# Side-chain replacements in a minibinder for 8-oxo-dGTP diphosphatase

The target, 8-oxo-dGTP diphosphatase from Fusobacterium: MKKHLQVVGAMLVNKEGRILSTLRPLGKKLGNYWEFPGGKVEPGETKEEAVVREILEELDCHIEVEKEVGENTLDYGDVIITLTVFQCRMKDEVTVKEHDAFVWIKPENLLSLVWAPVDIPILEKIVEEKKGE

The starting minibinder, 79 residues long: GPEELFIRIMDSIRRLIKAKELSVAKVLFRALMKEALKYPDLGKKYAKEVREIIKALRDEGVDLSDIGPEEVLEYVLSQ

Computed backbone of the complex, before any changes:
């Protein structure tokens, strides 16, 4: 039976209206692709609990989950991944240094990055919604 | 594979320069240089394109001295 992983990501927006994207580390599946910060849902967690835990771990930032932005499922051949992305409010500031694996990017420019395939339909939805503003 | 990703990162940098997302373009350029060090064959193969990107970034006023792209290219081409 092929594994089916539940993965969560956070859409974090700073005061300039830019969205945080992270670069997958070398040695992980799909290394060197950009993605929303987040990670796998662990046994006994809700998706909301998982995204709060992952952002605290990765960014030392407490967040409040506001709403689900989108969800996508992709079969990578050896694993099926369902990614759920939440819009979240940051309770602490995150500082991203230039040489870290994070960028803050304008929503209209999100697709200029090379995103992990499971993220792409969710990104397209975000970009299209921003065009209507 | 690694070659497809290398090409996509270069294309992404070009799009980001055009969009005037210069800080983001520099972050991706640093990642591109790390990939070139990891895969010297790709750095060799696309050395011309990498030099074009260096010029484009510098033309926009981006300081690349902390990355040292000429040192990276010299190492890669010597492999």
């Amino acid at each position: 039976m092929k594994k089916h992983l539940q993965v969560v990501g956070a859409m974090l927006v700073n005061k300039e209206g830019r969205i945080l994207s992270t670069l997958r580390p070398l040695g992980k599946k799909l290394g060197n692709y950009w993605e929303f910060p987040g990670g796998k849902v662990e046994p006994g967690e809700t998706k909301e609990e998982a995204v709060v835990r992952e952002i605290l771990e990765e960014l030392d930032c407490h967040i409040e989950v506001e709403k689900e932005v989108g969800e996508n499922t992709l079969d990578y051949g050896d694993v099926i991944i369902t990614l759920t992305v939440f819009q979240c409010r940051m309770k602490d500031e995150v500082t991203v240094k230039e040489h870290d694996a994070f960028v803050w990017i304008k929503p209209e420019n999100l697709l200029s990055l090379v995103w992990a395939p499971v993220d792409i339909p969710i990104l397209e939805k975000i970009v299209e919604e921003k065009k209507g503003e | 594979g690694p070659e497809e990703l290398f090409i996509r990162i270069m294309d992404s940098i070009r799009r980001l320069i055009k969009a005037k997302e210069l800080s983001v373009a520099k972050v991706l350029f640093r990642a591109l240089m790390k990939e070139a060090l990891k895969y010297p064959d790709l750095g060799k193969k696309y050395a011309k394109e990498v030099r074009e990107i260096i010029k484009a970034l510098r033309d926009e006023g981006v300081d690349l001295s902390d990355i040292g792209p000429e040192e990276v290219l010299e190492y890669v081409l010597s492999q």

The target's site includes strand residues Arg18, Asn32, Tyr33, Trp34, Val103 and Ile105, along with a stretch of loop and helix from Lys106 to Val114. The binder meets it with helix 1, helix 2 and the loop between them. All structures and binding effects described here are predictions, not measurements.

Each step makes one or two replacements in the parent sequence, meaning the best binder so far, and is judged against it.

## Step 1

Q: What happens when the binder changes Arg15 to Ala in helix 1 and Lys26 to Met in helix 2?

A: The variant is far inferior by the score and is dropped. In the parent sequence, Arg15 rests against the target's Ser112 and hydrogen-bonds to its backbone, while Lys26 has no stable partner on the target. The variant cannot be placed reliably. Losing arginine's reach may contribute, but this step cannot separate the replacements.

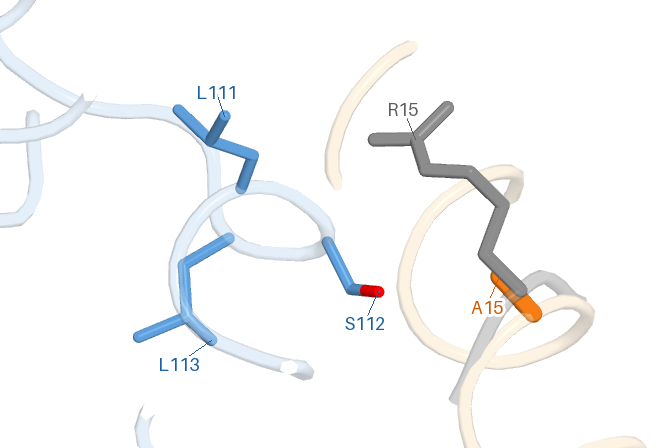
Arg15 to Ala beside target Leu111, Ser112 and Leu113, with the old side chain gray, the new one orange and target residues blue. Only one of the repeated predictions is pictured each time, with dashes for its possible hydrogen bonds; the text follows the consensus of the predictions, so the two can differ.

## Step 2

Q: How does the binder fare with Val24 to Trp and Lys26 to His, both in helix 2?

A: It is far inferior by the score, so the parent sequence stays. Val24 sits against the target's Val103 and Ile105, and no trustworthy complex emerges after the change. A bulky indole plausibly overfills a space suited to valine, although His26 may share the blame.

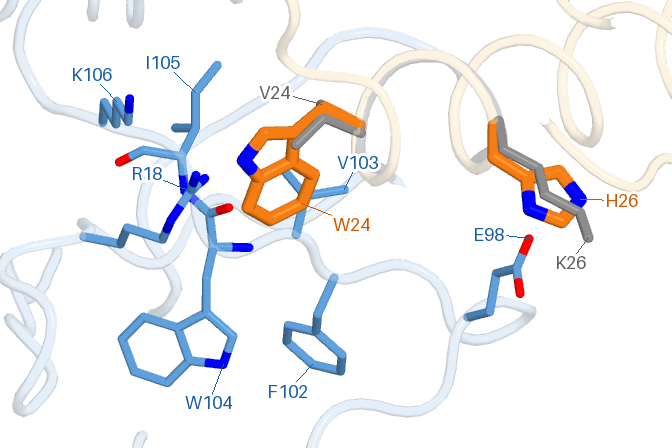
Val24 to Trp and Lys26 to His, overlaid on the earlier pose, near target Arg18, Glu98, Val103 and Ile105.

## Step 3

Q: What is the effect of Leu16 to Gln in the binder's helix 1?

A: By the score it is inferior, and leucine stays. Leu16 leans on the target's Ser112, whereas glutamine hydrogen-bonds to that residue's side chain and backbone. Polar groups must shed water to form such bonds, so these may not repay the lost nonpolar packing.

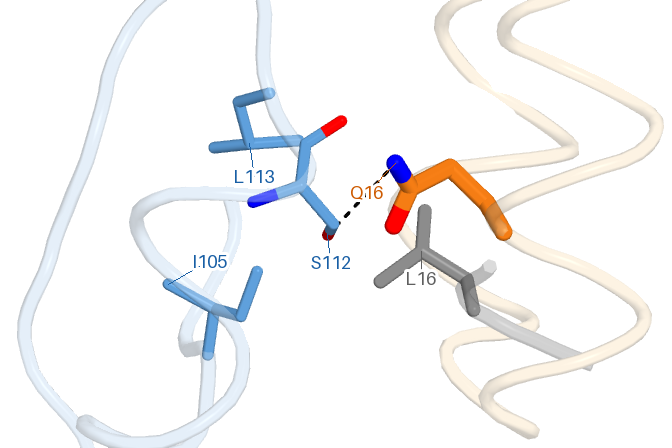
Leu16 to Gln with target Ile105, Ser112 and Leu113.

## Step 4

Q: Earlier in the same helix, what does Leu5 to Lys do?

A: It makes the design far inferior by the score and is rejected. Leu5 lies against the target's Asn32 and Tyr33, while the lysine variant has no dependable placement. A likely reason is that a charged side chain substitutes poorly for leucine against an aromatic surface here.

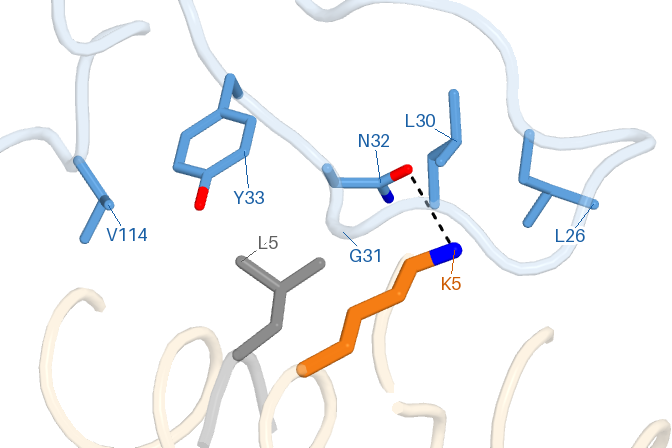
Leu5 to Lys among target residues including Asn32, Tyr33 and Val114.

## Step 5

Q: How does Val27 to Asn, in the binder's helix 2, compare?

A: It is far inferior by the score, and valine is retained. Val27 nestles against the target's Trp34 and Val103. With asparagine the arrangement of the complex becomes uncertain, probably because an amide, though similar in size, covers this hydrophobic patch poorly.

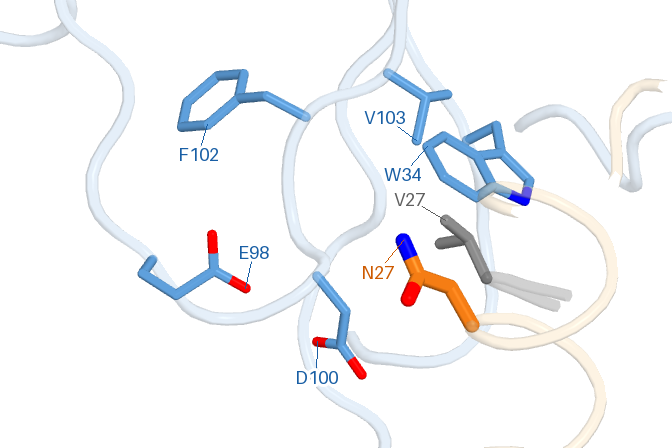
Val27 to Asn near target Trp34, Phe102 and Val103.

## Step 6

Q: What follows from Ser12 to Phe in the binder's helix 1, together with Arg30 to Gln in helix 2?

A: The pair is far inferior by the score, and neither is kept. Ser12 hydrogen-bonds to the backbone of target Ser112, while Arg30 makes no lasting contact with the target. The variant has no reliable pose. Phenylalanine removes the hydroxyl and adds a large ring, making it the likelier cause, though its effect is not isolated.

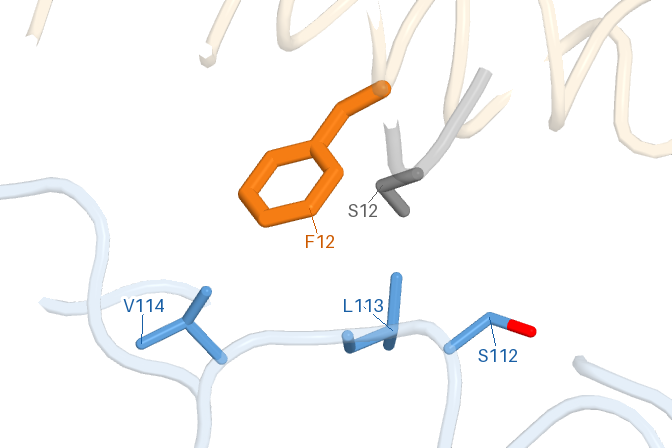
Ser12 to Phe with target Ser112, Leu113 and Val114.

## Step 7

Q: What does the binder's Lys26 to Met do on its own?

A: The result is inferior by the score, so lysine remains. Neither side chain steadily touches the target, yet binder Glu35 loses its hydrogen bond to target Asn32. Local contacts do not explain this. The setback is smaller than in step 1, suggesting that Arg15 to Ala added to the damage there.

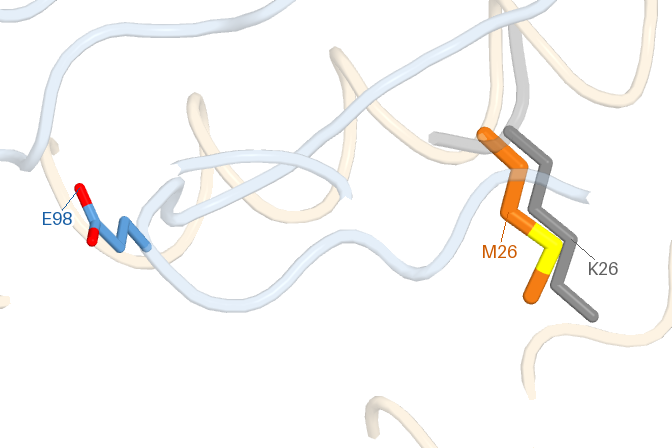
Lys26 to Met with target Glu98.

## Step 8

Q: Where do Lys38 to Val in helix 2 and Val72 to Ile in helix 4 leave the binder?

A: It is far superior by the score and becomes the parent sequence. Neither original residue has a stable target contact. Val38 only grazes the target's Leu26, and Ile72 gains no partner there, so contacts hardly explain a gain this large. Altered charge or packing within the binder might contribute, but neither replacement can be credited alone.

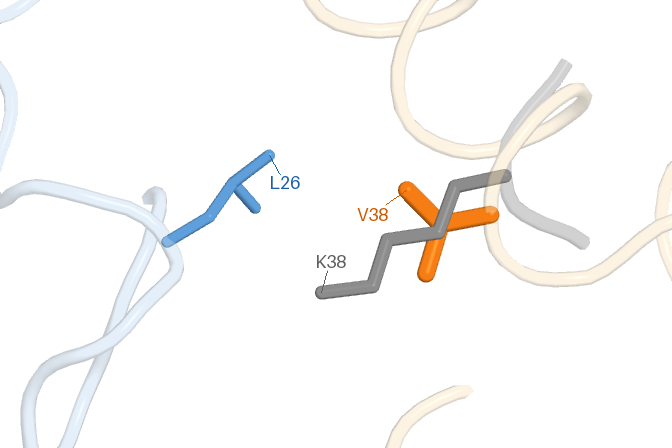
Lys38 to Val with target Leu26.

## Step 9

Q: What comes of Arg15 to Asn with Ala19 to Leu, both in the binder's helix 1?

A: The variant is about level by the score and is not adopted. Asn15 gives up arginine's packing and hydrogen bond at target Ser112. Meanwhile Leu19 settles against target Asn109, which alanine only brushed. The new contact may offset the loss, or both changes may matter little.

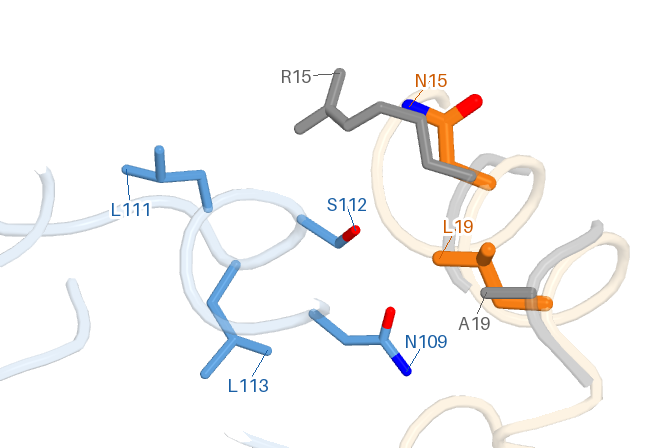
Arg15 to Asn and Ala19 to Leu with target Asn109, Leu111, Ser112 and Leu113.

## Step 10

Q: How does the binder respond to Leu28 to Asn in helix 2?

A: It is superior by the score, and Asn28 is carried forward. Leucine contacts the target's Trp34 and Leu113. Asparagine stays against Trp34 and hydrogen-bonds to it, while binder Glu21 stops packing against target Lys106. A smaller side chain may fit more comfortably beside the indole, and the new bond need not be the cause.

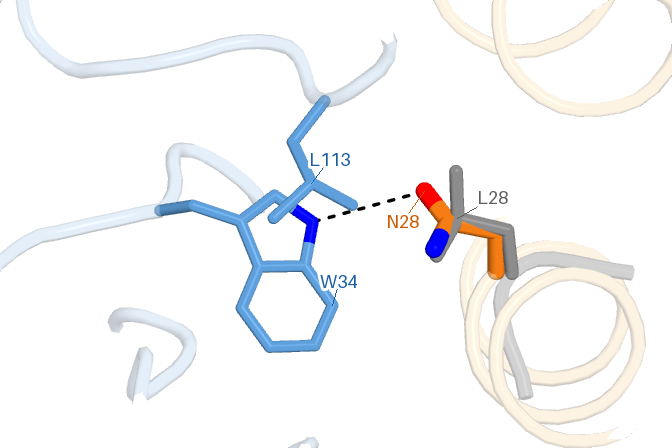
Leu28 to Asn with target Trp34 and Leu113.

## Step 11

Q: What is the outcome of Ser12 to Gln in the binder's helix 1?

A: By the score it is far inferior, and serine stays. Serine's hydrogen bond to the backbone of target Ser112 gives way to one with the backbone of Val114, plus packing against Leu113 and Val114. However, binder Val24 loses contact with target Ile105. The longer side chain seems to win local contacts at the expense of the wider fit.

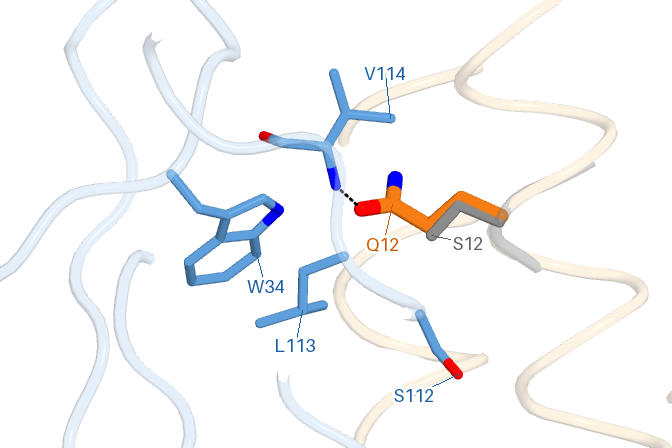
Ser12 to Gln with target Trp34, Ser112, Leu113 and Val114.

## Step 12

Q: What if the binder takes Ala19 to Tyr in helix 1 and Glu21 to Asn in the following loop?

A: This variant is far inferior by the score and is discarded. Glu21 forms a salt bridge with target Arg18 and hydrogen-bonds to Asn109 and the backbone of Lys106, whereas Ala19 scarcely reaches Asn109. No convincing pose remains afterward. A shorter, neutral asparagine cannot keep the salt bridge, a plausible cause, although tyrosine's bulk may also interfere.

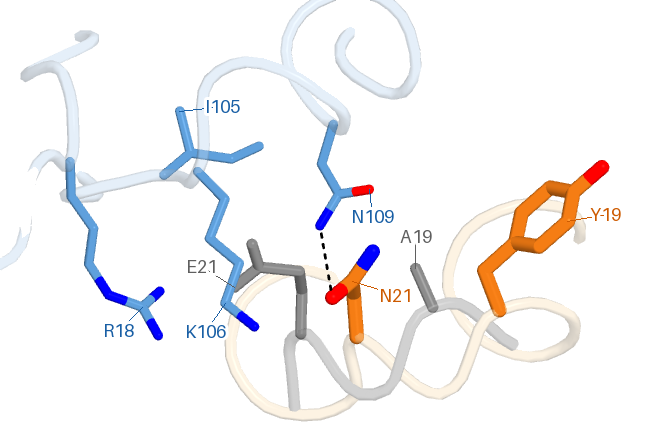
Glu21 to Asn and Ala19 to Tyr with target Arg18, Ile105, Lys106 and Asn109.

## Step 13

Q: How do Ser12 to Thr in helix 1 and Asn28 to Trp in helix 2 affect the binder?

A: They leave it far inferior by the score, and the parent sequence stands. Ser12 bonds to the target's Ser112 backbone and Asn28 to its Trp34, but the variant's placement is too uncertain to assign contacts. Threonine adds a methyl group and tryptophan a large ring system, so crowding at either position could be responsible.

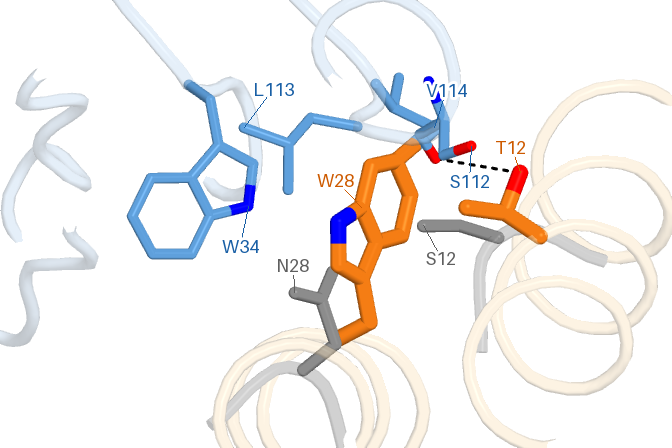
Asn28 to Trp and Ser12 to Thr with target Trp34, Ser112, Leu113 and Val114.

## Step 14

Q: What does Asn28 to Pro do in the binder's helix 2?

A: The design is roughly unchanged by the score, and Asn28 stays. Proline loses the hydrogen bond to target Trp34 and only skims that residue. Although proline often strains helices, it appears tolerated here. This suggests that compactness matters more at position 28 than the hydrogen bond does.

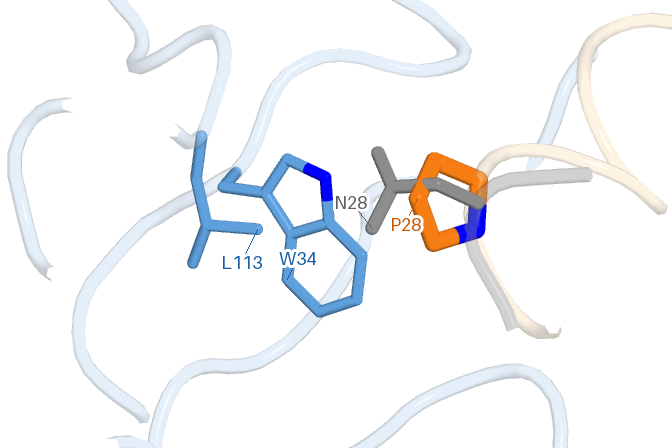
Asn28 to Pro with target Trp34 and Leu113.

## Step 15

Q: In the same helix, how does Val24 to Thr turn out?

A: It is far inferior by the score and is set aside. Valine's packing against target Val103 and Ile105 disappears, and threonine makes only glancing contact with target Arg18. The binder shifts, bringing its Leu16 against target Leu113 while its Asn28 loses packing with target Trp34. Threonine nearly matches valine in shape, so polarity is the likely problem.

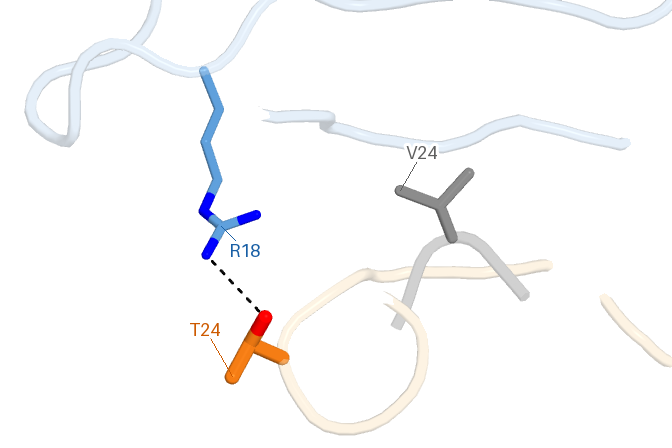
Val24 to Thr near target Arg18, with the old binder overlaid on the new pose.

## Step 16

Q: What results from Ile9 to Gln in the binder's helix 1?

A: The variant is superior by the score and becomes the parent sequence. Both isoleucine and glutamine lightly touch the target's Asn32 and Val114, so the contacts do not account for the gain. A polar side chain may simply suit this marginal position.

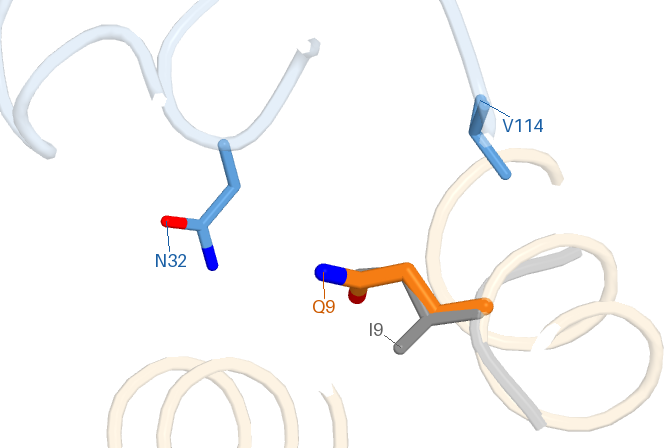
Ile9 to Gln with target Asn32 and Val114.

## Step 17

Q: Further along that helix, how does Leu16 to His fare?

A: It is inferior by the score, so Leu16 is kept. Histidine preserves the packing against target Ser112, hydrogen-bonds to it and reaches Leu113, while binder Leu5 gains contact with target Val114. As with glutamine in step 3, the cost of partly burying polar atoms may outweigh the added interactions.

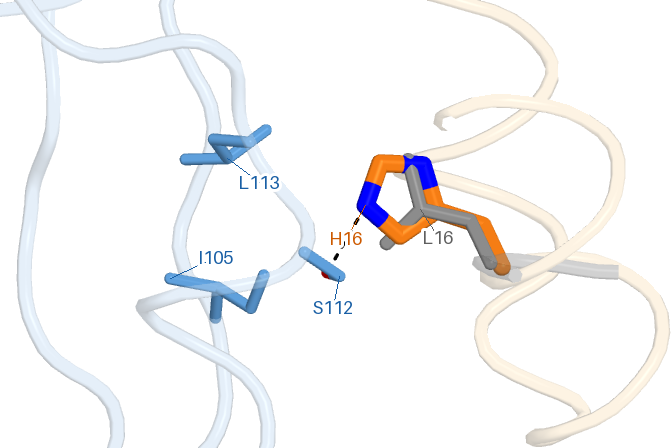
Leu16 to His with target Ile105, Ser112 and Leu113.

## Step 18

Q: What happens with Arg8 to Ala in the binder's helix 1?

A: The two designs are comparable by the score, and the parent sequence keeps Arg8. Alanine rests against the target's Val114, as arginine does. The contact probably relies on atoms near the binder's backbone, with little help from the charged tip.

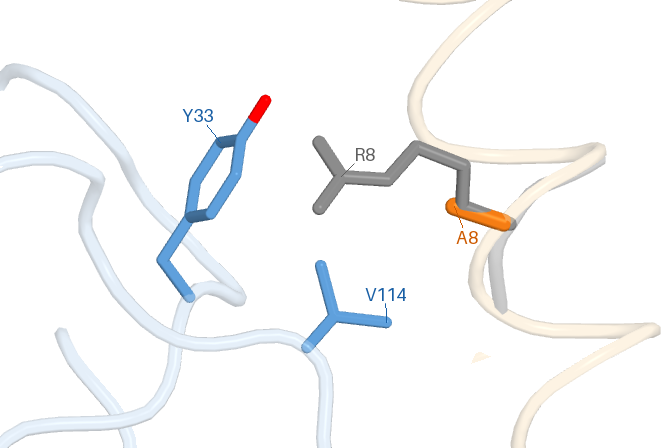
Arg8 to Ala with target Tyr33 and Val114.

## The resulting design

The best design overall is the one from step 16: GPEELFIRQMDSIRRLIKAKELSVAKVNFRALMKEALVYPDLGKKYAKEVREIIKALRDEGVDLSDIGPEEILEYVLSQ

It carries Ile9 to Gln, Leu28 to Asn, Lys38 to Val and Val72 to Ile. It is far superior to the start by the score, and its interface is predicted with confidence.

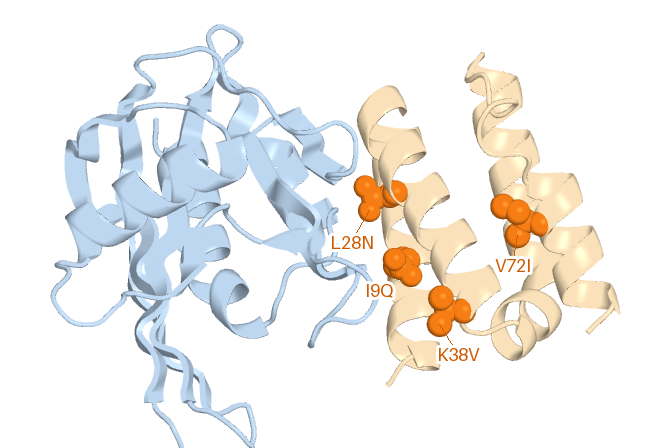
The whole final complex, with the target pale blue, the binder pale orange and side chains that differ from the start as orange spheres.

## What this target wants from a binder

The predictions favor nonpolar side chains against the target's strands: binder Leu5 on Tyr33, Val24 on Val103 and Ile105, and Val27 on Trp34 and Val103. Beside target Trp34, they favor a compact residue at binder position 28, with asparagine and proline faring similarly. At target Ser112, they favor a small hydrogen-bond donor at binder position 12 and leucine at 16.

The best modelled interface also keeps the binder's acidic Glu21 against target Arg18, and hydrogen bonds from binder Glu35 and the Ala31 backbone to target Asn32, though none of these is tested alone. Binder Arg8 can be shortened, and Arg15 can give way to asparagine when Leu19 accompanies it. Away from the main contacts, the predictions favor Gln9, Lys26 and the pairing of Val38 with Ile72.

They argue against polar replacements at binder positions 5, 16, 24 and 27, and against a long side chain at 12, even where new hydrogen bonds appear. Large aromatics at 12, 24 or 28 and loss of the charge at 21 also look best avoided, although that evidence comes only from paired replacements.